A nanobody against a Bacillota GNAT-family acetyltransferase

The starting design was a 120-residue nanobody (VHH) that lay across strands and neighbouring helices of a GNAT-family acetyltransferase from Bacillota. All structures and binding effects described here were computed, and however reasonable they appear, none was measured. Residues are numbered sequentially along each chain, without an antibody numbering scheme.

Target sequence: MEVCVKLSAENIFTTHKLKDQEIYLCLIQTTEEQPEKEWLPAYHFHICLLDGRKIGECNLRVGHNDKTYLGGNIGYQIDENFRGHHYAAKACKLLFVLAREHELGYLIITCEPNNIASLRTCERLGGTLLEIADIPEISDMYQVGKRKVNIYRFVL

Starting design: QVQLQESGGGLVQPGGSLRLSCAASGSISSINALGWYRQDPGKGRELVALIDKDDFLFYAGSVKGRFTISRDNAKNTVYLEMSSLKPEDTAVYYCNAIVKEERGTYSQFWGQGTQVTVSS

Predicted complex (target, then binder):
Amino acid sequence: MEVCVKLSAENIFTTHKLKDQEIYLCLIQTTEEQPEKEWLPAYHFHICLLDGRKIGECNLRVGHNDKTYLGGNIGYQIDENFRGHHYAAKACKLLFVLAREHELGYLIITCEPNNIASLRTCERLGGTLLEIADIPEISDMYQVGKRKVNIYRFVL
Amino acid sequence: QVQLQESGGGLVQPGGSLRLSCAASGSISSINALGWYRQDPGKGRELVALIDKDDFLFYAGSVKGRFTISRDNAKNTVYLEMSSLKPEDTAVYYCNAIVKEERGTYSQFWGQGTQVTVSS
Repeated sequence: MEVCVKLSAENIFTTHKLKDQEIYLCLIQTTEEQPEKEWLPAYHFHICLLDGRKIGECNLRVGHNDKTYLGGNIGYQIDENFRGHHYAAKACKLLFVLAREHELGYLIITCEPNNIASLRTCERLGGTLLEIADIPEISDMYQVGKRKVNIYRFVL
Repeated sequence: QVQLQESGGGLVQPGGSLRLSCAASGSISSINALGWYRQDPGKGRELVALIDKDDFLFYAGSVKGRFTISRDNAKNTVYLEMSSLKPEDTAVYYCNAIVKEERGTYSQFWGQGTQVTVSS
């Protein structure tokens, strides 16, 4: 079942409680769906240490379609100087809280098979590997050189 | 090692139905997900449907509402029930297994394929 959600004042959830003992997520923007491109509405965050320093970025796409199956509901990037502290996994756990408020039921995270850090993050988060998928030639991911992706499902 | 054997393909008229079976044997307790893929001549394999170890189901948009994946754990068999078949569904259908290995790695296994032809 696909859920189409517009992020408006009436259905955007507060994000000020998205924090743990080390980091918080700072909302930078929300984007609306673009059905002609199969883009779902999304939250975009900076990942910050409690003292305010930005250490990375992450996003949550709210809904499910073929693009989020292949590309994931969650994207993240930890700045190089802050890697090795499990901050990606911590950010994902905070995004799981937000995804549960949207009643998404499950999330997909995908990563290339050679991205060992992301594979470990998905395993640490308890994901179920569904596929080792070939990326279709028509995908934007293929156009930037990606060829295979591991597809992990997370139960919320 | 997991071995997969498909059966149930054949020739059917448009609007018809078929049931594909994929029998799994070998080290099957480690199977994370089972899926059906199909391949047109000259194209790569595309996912049709999958079922994971927790009964999560995914269907490609082109087959939603017409195809149903299910499994029988007692027989270690996964099924694809195809209805309202269209000529576009003509392809070789492959069963696939994702297996979690010791030490946290994964292996993938394929069957030999079964031909489905939808033609008047």

At the centre of the site, the target's strand residue L130 was covered by the binder's A33 in CDR1 and L50, D52 and F56 in CDR2. The binder's D52 and D54 formed salt bridges with target R153, while its L47 and F58 rested against target Y69. Binder N32 hydrogen-bonded to the backbone of target L129, and framework Y37 to target E131. In CDR3, I98 lay along the same strand, and K100 and Y106 engaged the target's helical E123. Both chains have a Y106, and the target's lay against binder F56.

In round 1, I98V+R103T+G104I, all in CDR3, was predicted to improve binding. The smaller V98 kept its contact with target L129 but no longer reached E131 or I132. Neither R103 nor G104 had engaged the target consistently, whereas T103 grazed target E123 and I104 rested against it. Adding a nonpolar side chain beside the helix may have helped, although the mutations were not tested separately. This variant became the parent sequence, the best design so far and the basis for further mutations.

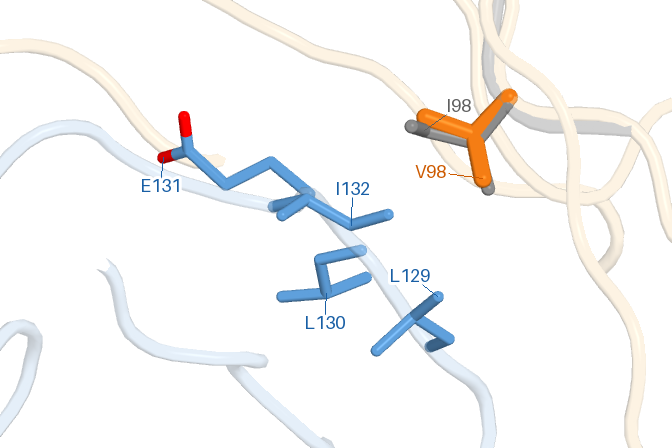
I98V is shown beside target L129, L130, E131 and I132, with the old side chain in gray, the new one in orange and target residues in blue. In every panel, a dashed line is a polar contact in that particular model; a bond that most other predictions lack is treated as absent in the text.

Round 2 introduced N32R+L50V+I104L and left predicted binding essentially unchanged. In CDR1, R32 lost the hydrogen bond to the target's L129 backbone and only brushed T128 and L129. V50 still met target L130, and L104 spread from target E123 to L119 and R120. Binder Y37 and V98 also gained packing against target E131, and Q108 a hydrogen bond to the I132 backbone. Gains and losses may have cancelled, and the parent sequence was kept.

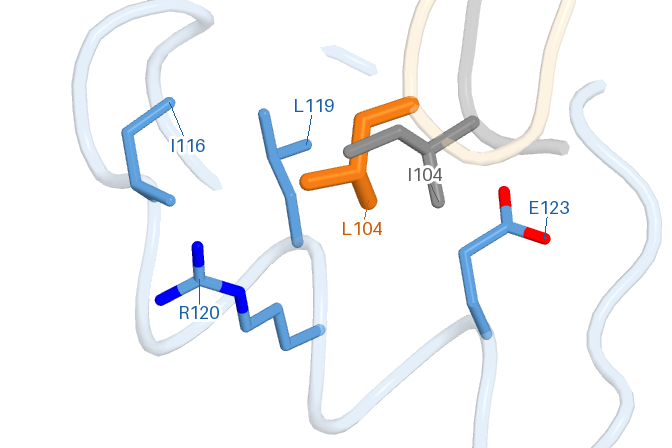
I104L is shown with target I116, L119, R120 and E123.

L50R+Y106L+Q108E, in round 3, was predicted to impair binding. R50 added a salt bridge to target E131 and a hydrogen bond to Y69. However, binder L106 lacked the hydroxyl needed for the tyrosine's hydrogen bond to target E123 and lay along L129, E131 and I132 instead, while E108 weakened the contact with I132. Binder A33 and F56 also lost target L130, V98 lost L129, and K53 came close to the like-charged target R153. The new polar bonds apparently did not compensate, and the mutations were dropped.

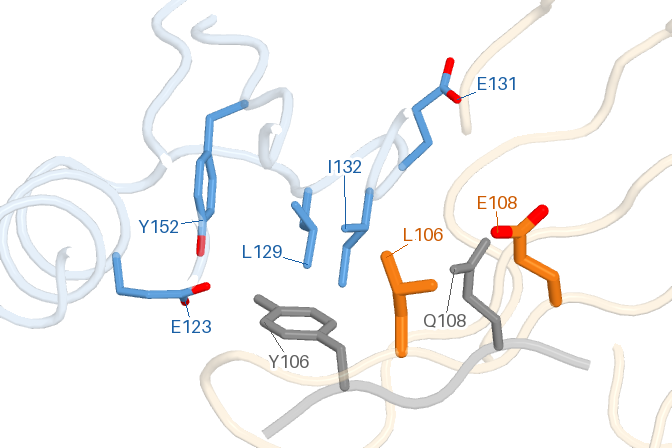
Binder Y106L and Q108E are shown with target E123, L129, E131, I132 and Y152.

Predicted binding was also weaker in round 4, with D54I+F56M+F58K in CDR2. The uncharged I54 gave up the salt bridge to target R153 for a glancing contact with V155. M56 retained R153 but lost target Y106 and L130, both of which the phenyl ring had covered. K58 stayed against target Y69 and formed a salt bridge with D66, but this seemed insufficient to offset the losses. The parent sequence stood.

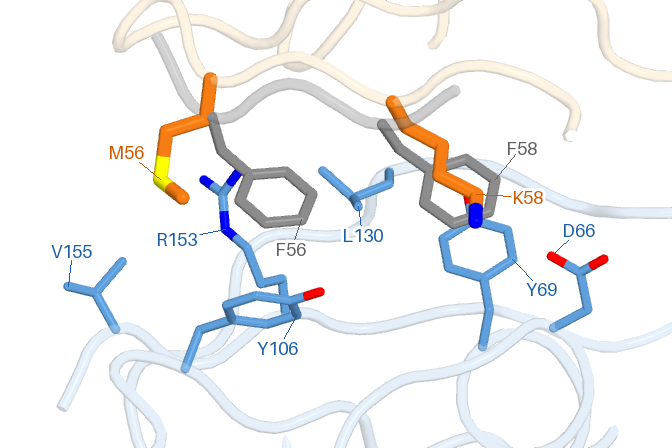
F56M and F58K are shown with target D66, Y69, Y106, L130, R153 and V155.

The round 5 variant, N32L+F56P+Y106W, was far less likely to bind, by the model. The nanobody adopted a different pose, with L32 against target F13, W106 against target E10 and F13 and hydrogen-bonded to T14, and P56 without a lasting partner. Removing the bonds to target L129 and E123 together with the ring over L130 probably left too little to hold the original site. The variant was discarded.

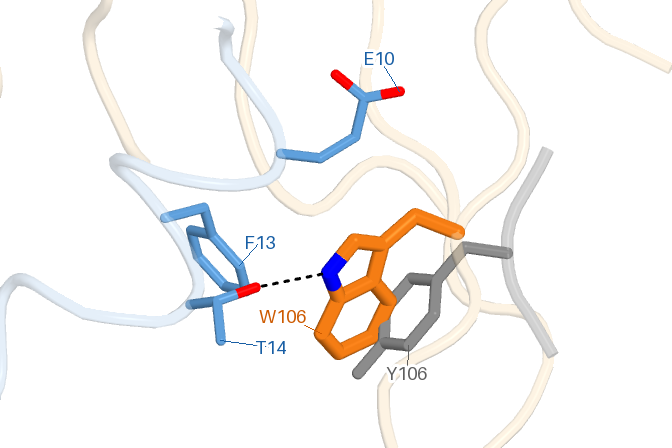
Binder Y106W is shown with target E10, F13 and T14, with the old binder laid onto the new pose.

In round 6, N32T+L57K+K100R was predicted to boost binding. T32, still small and polar, preserved the hydrogen bond to the target's L129 backbone, and R100 preserved the salt bridge to E123. Position 57 in CDR2 had no consistent target contact as either leucine or lysine, and binder I104 lost its contact with E123. Arginine can pair with a carboxylate through two hydrogen bonds, but the contacts did not clearly explain the gain. This variant became the new parent sequence.

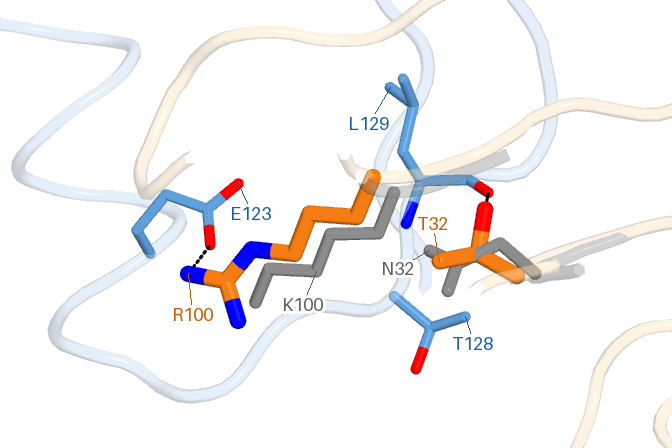
N32T and K100R are shown with target E123, T128 and L129.

Round 7 tested D52E+R100V+T103H, which was predicted to diminish binding sharply. No reliable bound arrangement emerged, so the new contacts were unknown. In the parent sequence, D52 had fitted against target T128 and L130 while pairing with R153, and a longer acid may not have suited that space. V100 could not replace the salt bridge to target E123, which T103 had only skimmed. The mutations were not kept.

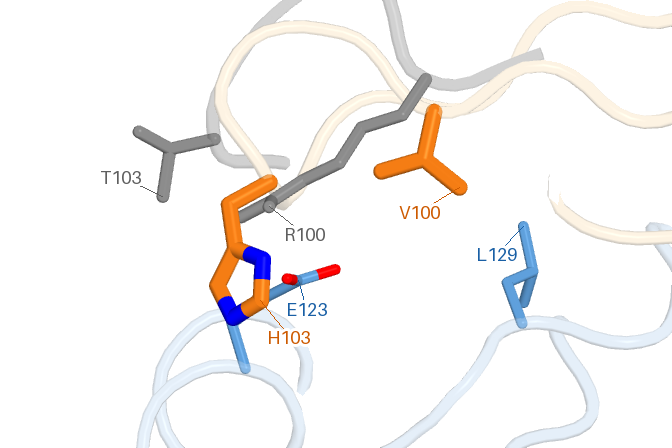
T103H and R100V are shown with target E123 and L129, with the variant laid onto the earlier design's pose.

With A33P+D54Y+R100K in round 8, predicted binding was much weaker. P33 still touched target L130 and K100 still paired with E123, but Y54 traded the R153 salt bridge for faint contacts with target T128 and R153. Binder T32 lost its backbone hydrogen bond, and D52 and K53 lost target T128, suggesting that the loops had shifted against the strand. The parent sequence was retained.

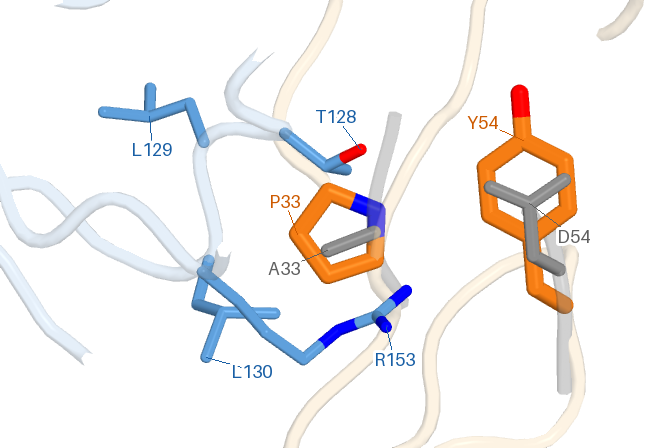
A33P and D54Y are shown with target T128, L129, L130 and R153.

A33I+F56Y+R100Q was predicted to be very harmful in round 9. I33 remained on target L130, but Y56 kept only R153, and the neutral Q100 reduced the E123 salt bridge to a hydrogen bond. Binder T32 again lost its hydrogen bond, and D52 lost target T128 and L130. Extra bulk at position 33 may have pushed these neighbours away from the strand. The variant was set aside.

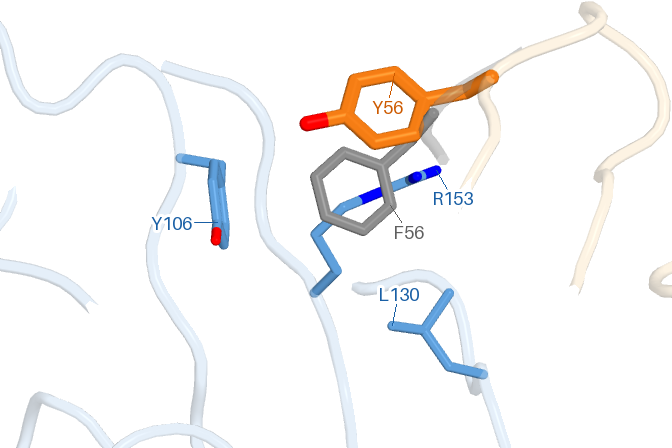
F56Y is shown with target Y106, L130 and R153.

In round 10, the CDR2 mutations L50N+K53N+F56A were predicted to impair binding severely. N50 hydrogen-bonded to target Y69 but left L130, N53 lost target T128, and A56 touched only R153. Stripping large nonpolar side chains from around target L130 was a likely cause, and none of the mutations was carried forward.

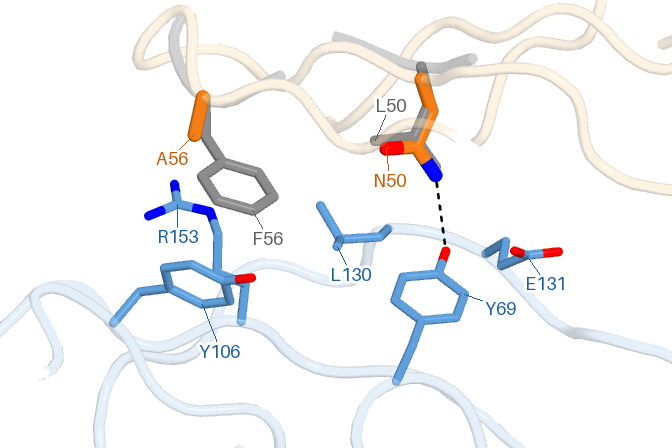
F56A and L50N are shown with target Y69, Y106, L130, E131 and R153.

The model rated D52Y+F58M+I104S, in round 11, as much less likely to bind. It could not place the nanobody with confidence. Y52 put a bulky neutral ring where an acid had paired with target R153, and M58 removed the ring beside target Y69. S104 replaced an isoleucine that, in the current parent sequence, lay against the target's helical I116, L119 and R120. Any of these changes could have contributed, and the variant was dropped.

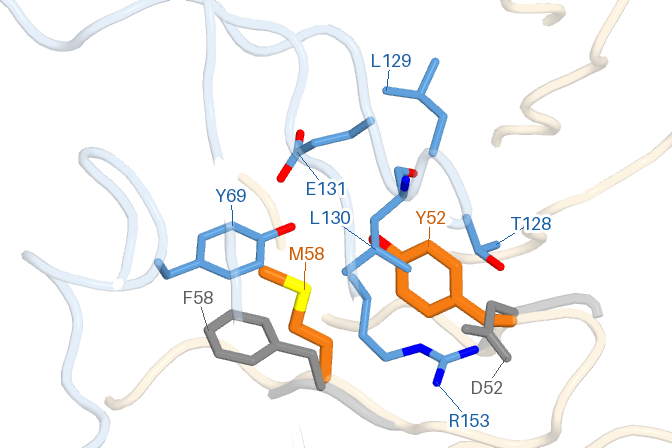
D52Y and F58M are shown with target Y69, T128, L129, L130, E131 and R153, with the variant laid onto the earlier design's pose.

Round 12 combined A33D+F56K+I104G, and predicted binding was far weaker. Again there was no dependable pose. D33 and K56 put charges at positions that had covered the nonpolar target L130, with the lysine also likely to repel R153, while G104 left no side chain to meet the helix. The parent sequence remained in place.

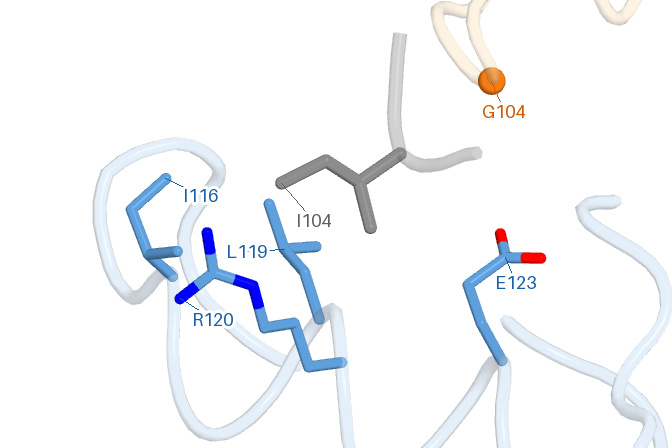
I104G is shown with target I116, L119, R120 and E123, with the variant laid onto the earlier design's pose.

In round 13, D54E+F56Y+F58L was predicted to diminish binding. E54 maintained the salt bridge to target R153. Y56 this time kept the phenylalanine's contacts and added a hydrogen bond to target Y106. L58 still met target Y69, although framework L47 no longer did. Poorer coverage of Y69 may have mattered, but the contacts explained little of the decline. The mutations were not adopted.

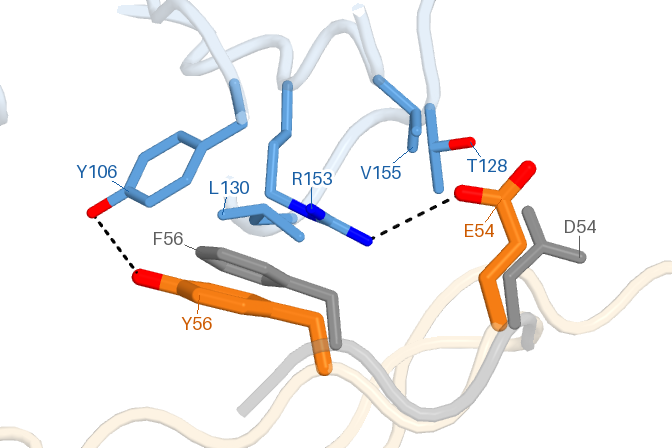
F56Y and D54E are shown with target Y106, T128, L130, R153 and V155.

A33V+F56M+T103H, tested in round 14, was predicted to be harmful. V33 stayed on target L130, and H103, like the threonine, only grazed E123. M56 lost L130, although binder F58 gained contact with it and with target Y106. As with proline and isoleucine at position 33, T32 lost its hydrogen bond and D52 lost target T128. Binder K53 also left T128 and approached the positive target R153. The pattern suggested little spare room at position 33, and the parent sequence was kept.

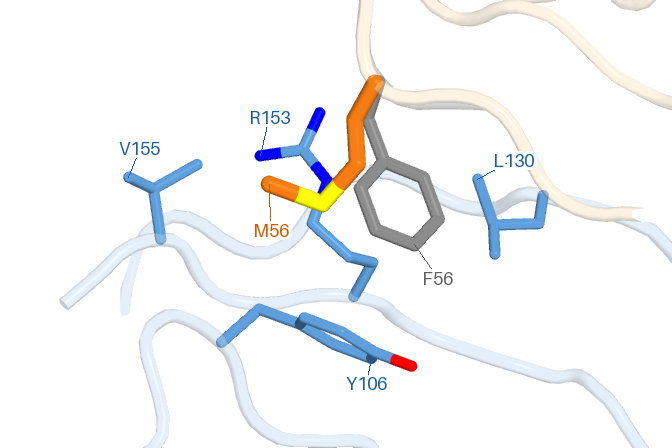
F56M is shown with target Y106, L130, R153 and V155.

In round 15, D52F+F56H+T103Y was predicted to impair binding greatly. The model found no trustworthy placement. F52 removed an acidic partner of target R153, H56 made the ring over target L130 smaller and more polar, and Y103 added bulk near target E123. The individual effects could not be separated, and the variant was discarded.

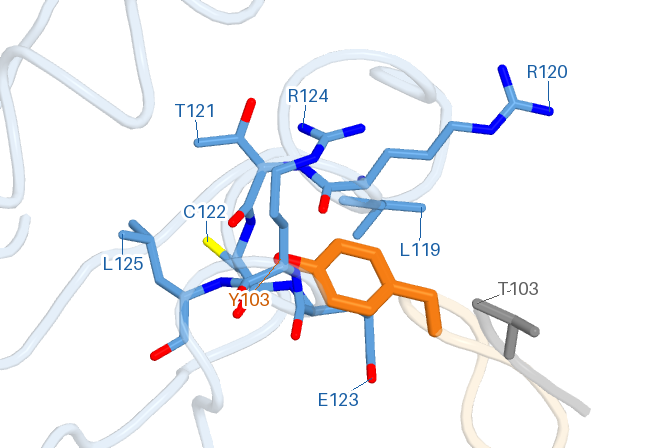
T103Y is shown with target L119, R120, T121, C122, E123, R124 and L125, with the variant laid onto the earlier design's pose.

The best design overall came from round 6 and carried N32T+L57K+I98V+K100R+R103T+G104I relative to the start. It was predicted to bind more strongly than the starting design, and its interface was modelled with confidence.

Final design: QVQLQESGGGLVQPGGSLRLSCAASGSISSITALGWYRQDPGKGRELVALIDKDDFKFYAGSVKGRFTISRDNAKNTVYLEMSSLKPEDTAVYYCNAVVREETITYSQFWGQGTQVTVSS

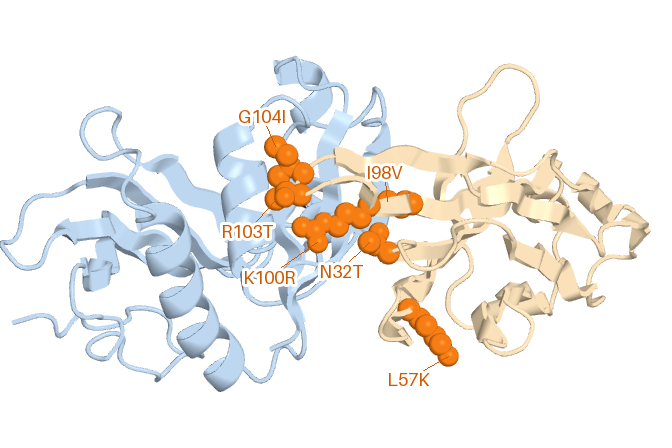
The whole final complex is shown with the target in pale blue, the binder in pale orange and the side chains that differ from the start as orange spheres.

Because mutations were always made in groups, the preferences at single positions were inferences. The predictions favored a close, largely nonpolar fit around target L130, with alanine at binder position 33, leucine or possibly valine at 50, and phenylalanine at 56. They favored aspartates at 52 and 54 facing target R153, and a small polar residue at 32 bonded to the L129 backbone. Along the target's helix, they favored a positive residue at 100 and tyrosine at 106 for E123, with isoleucine or leucine at 104. Binder L47 and F58 covering target Y69, Y37 bonded to E131, and V98 against L129 completed the preferred interface.

The predictions argued against enlarging position 33, placing charges over target L130, and removing the charged partners of target R153 or E123. Every variant that replaced binder F56 had weaker predicted binding, and every one that replaced D52 lacked a reliable pose. New salt bridges to target D66 or E131 did not rescue designs that had lost central contacts, so the predictions favored preserving that centre while adding nonpolar contact along the helix.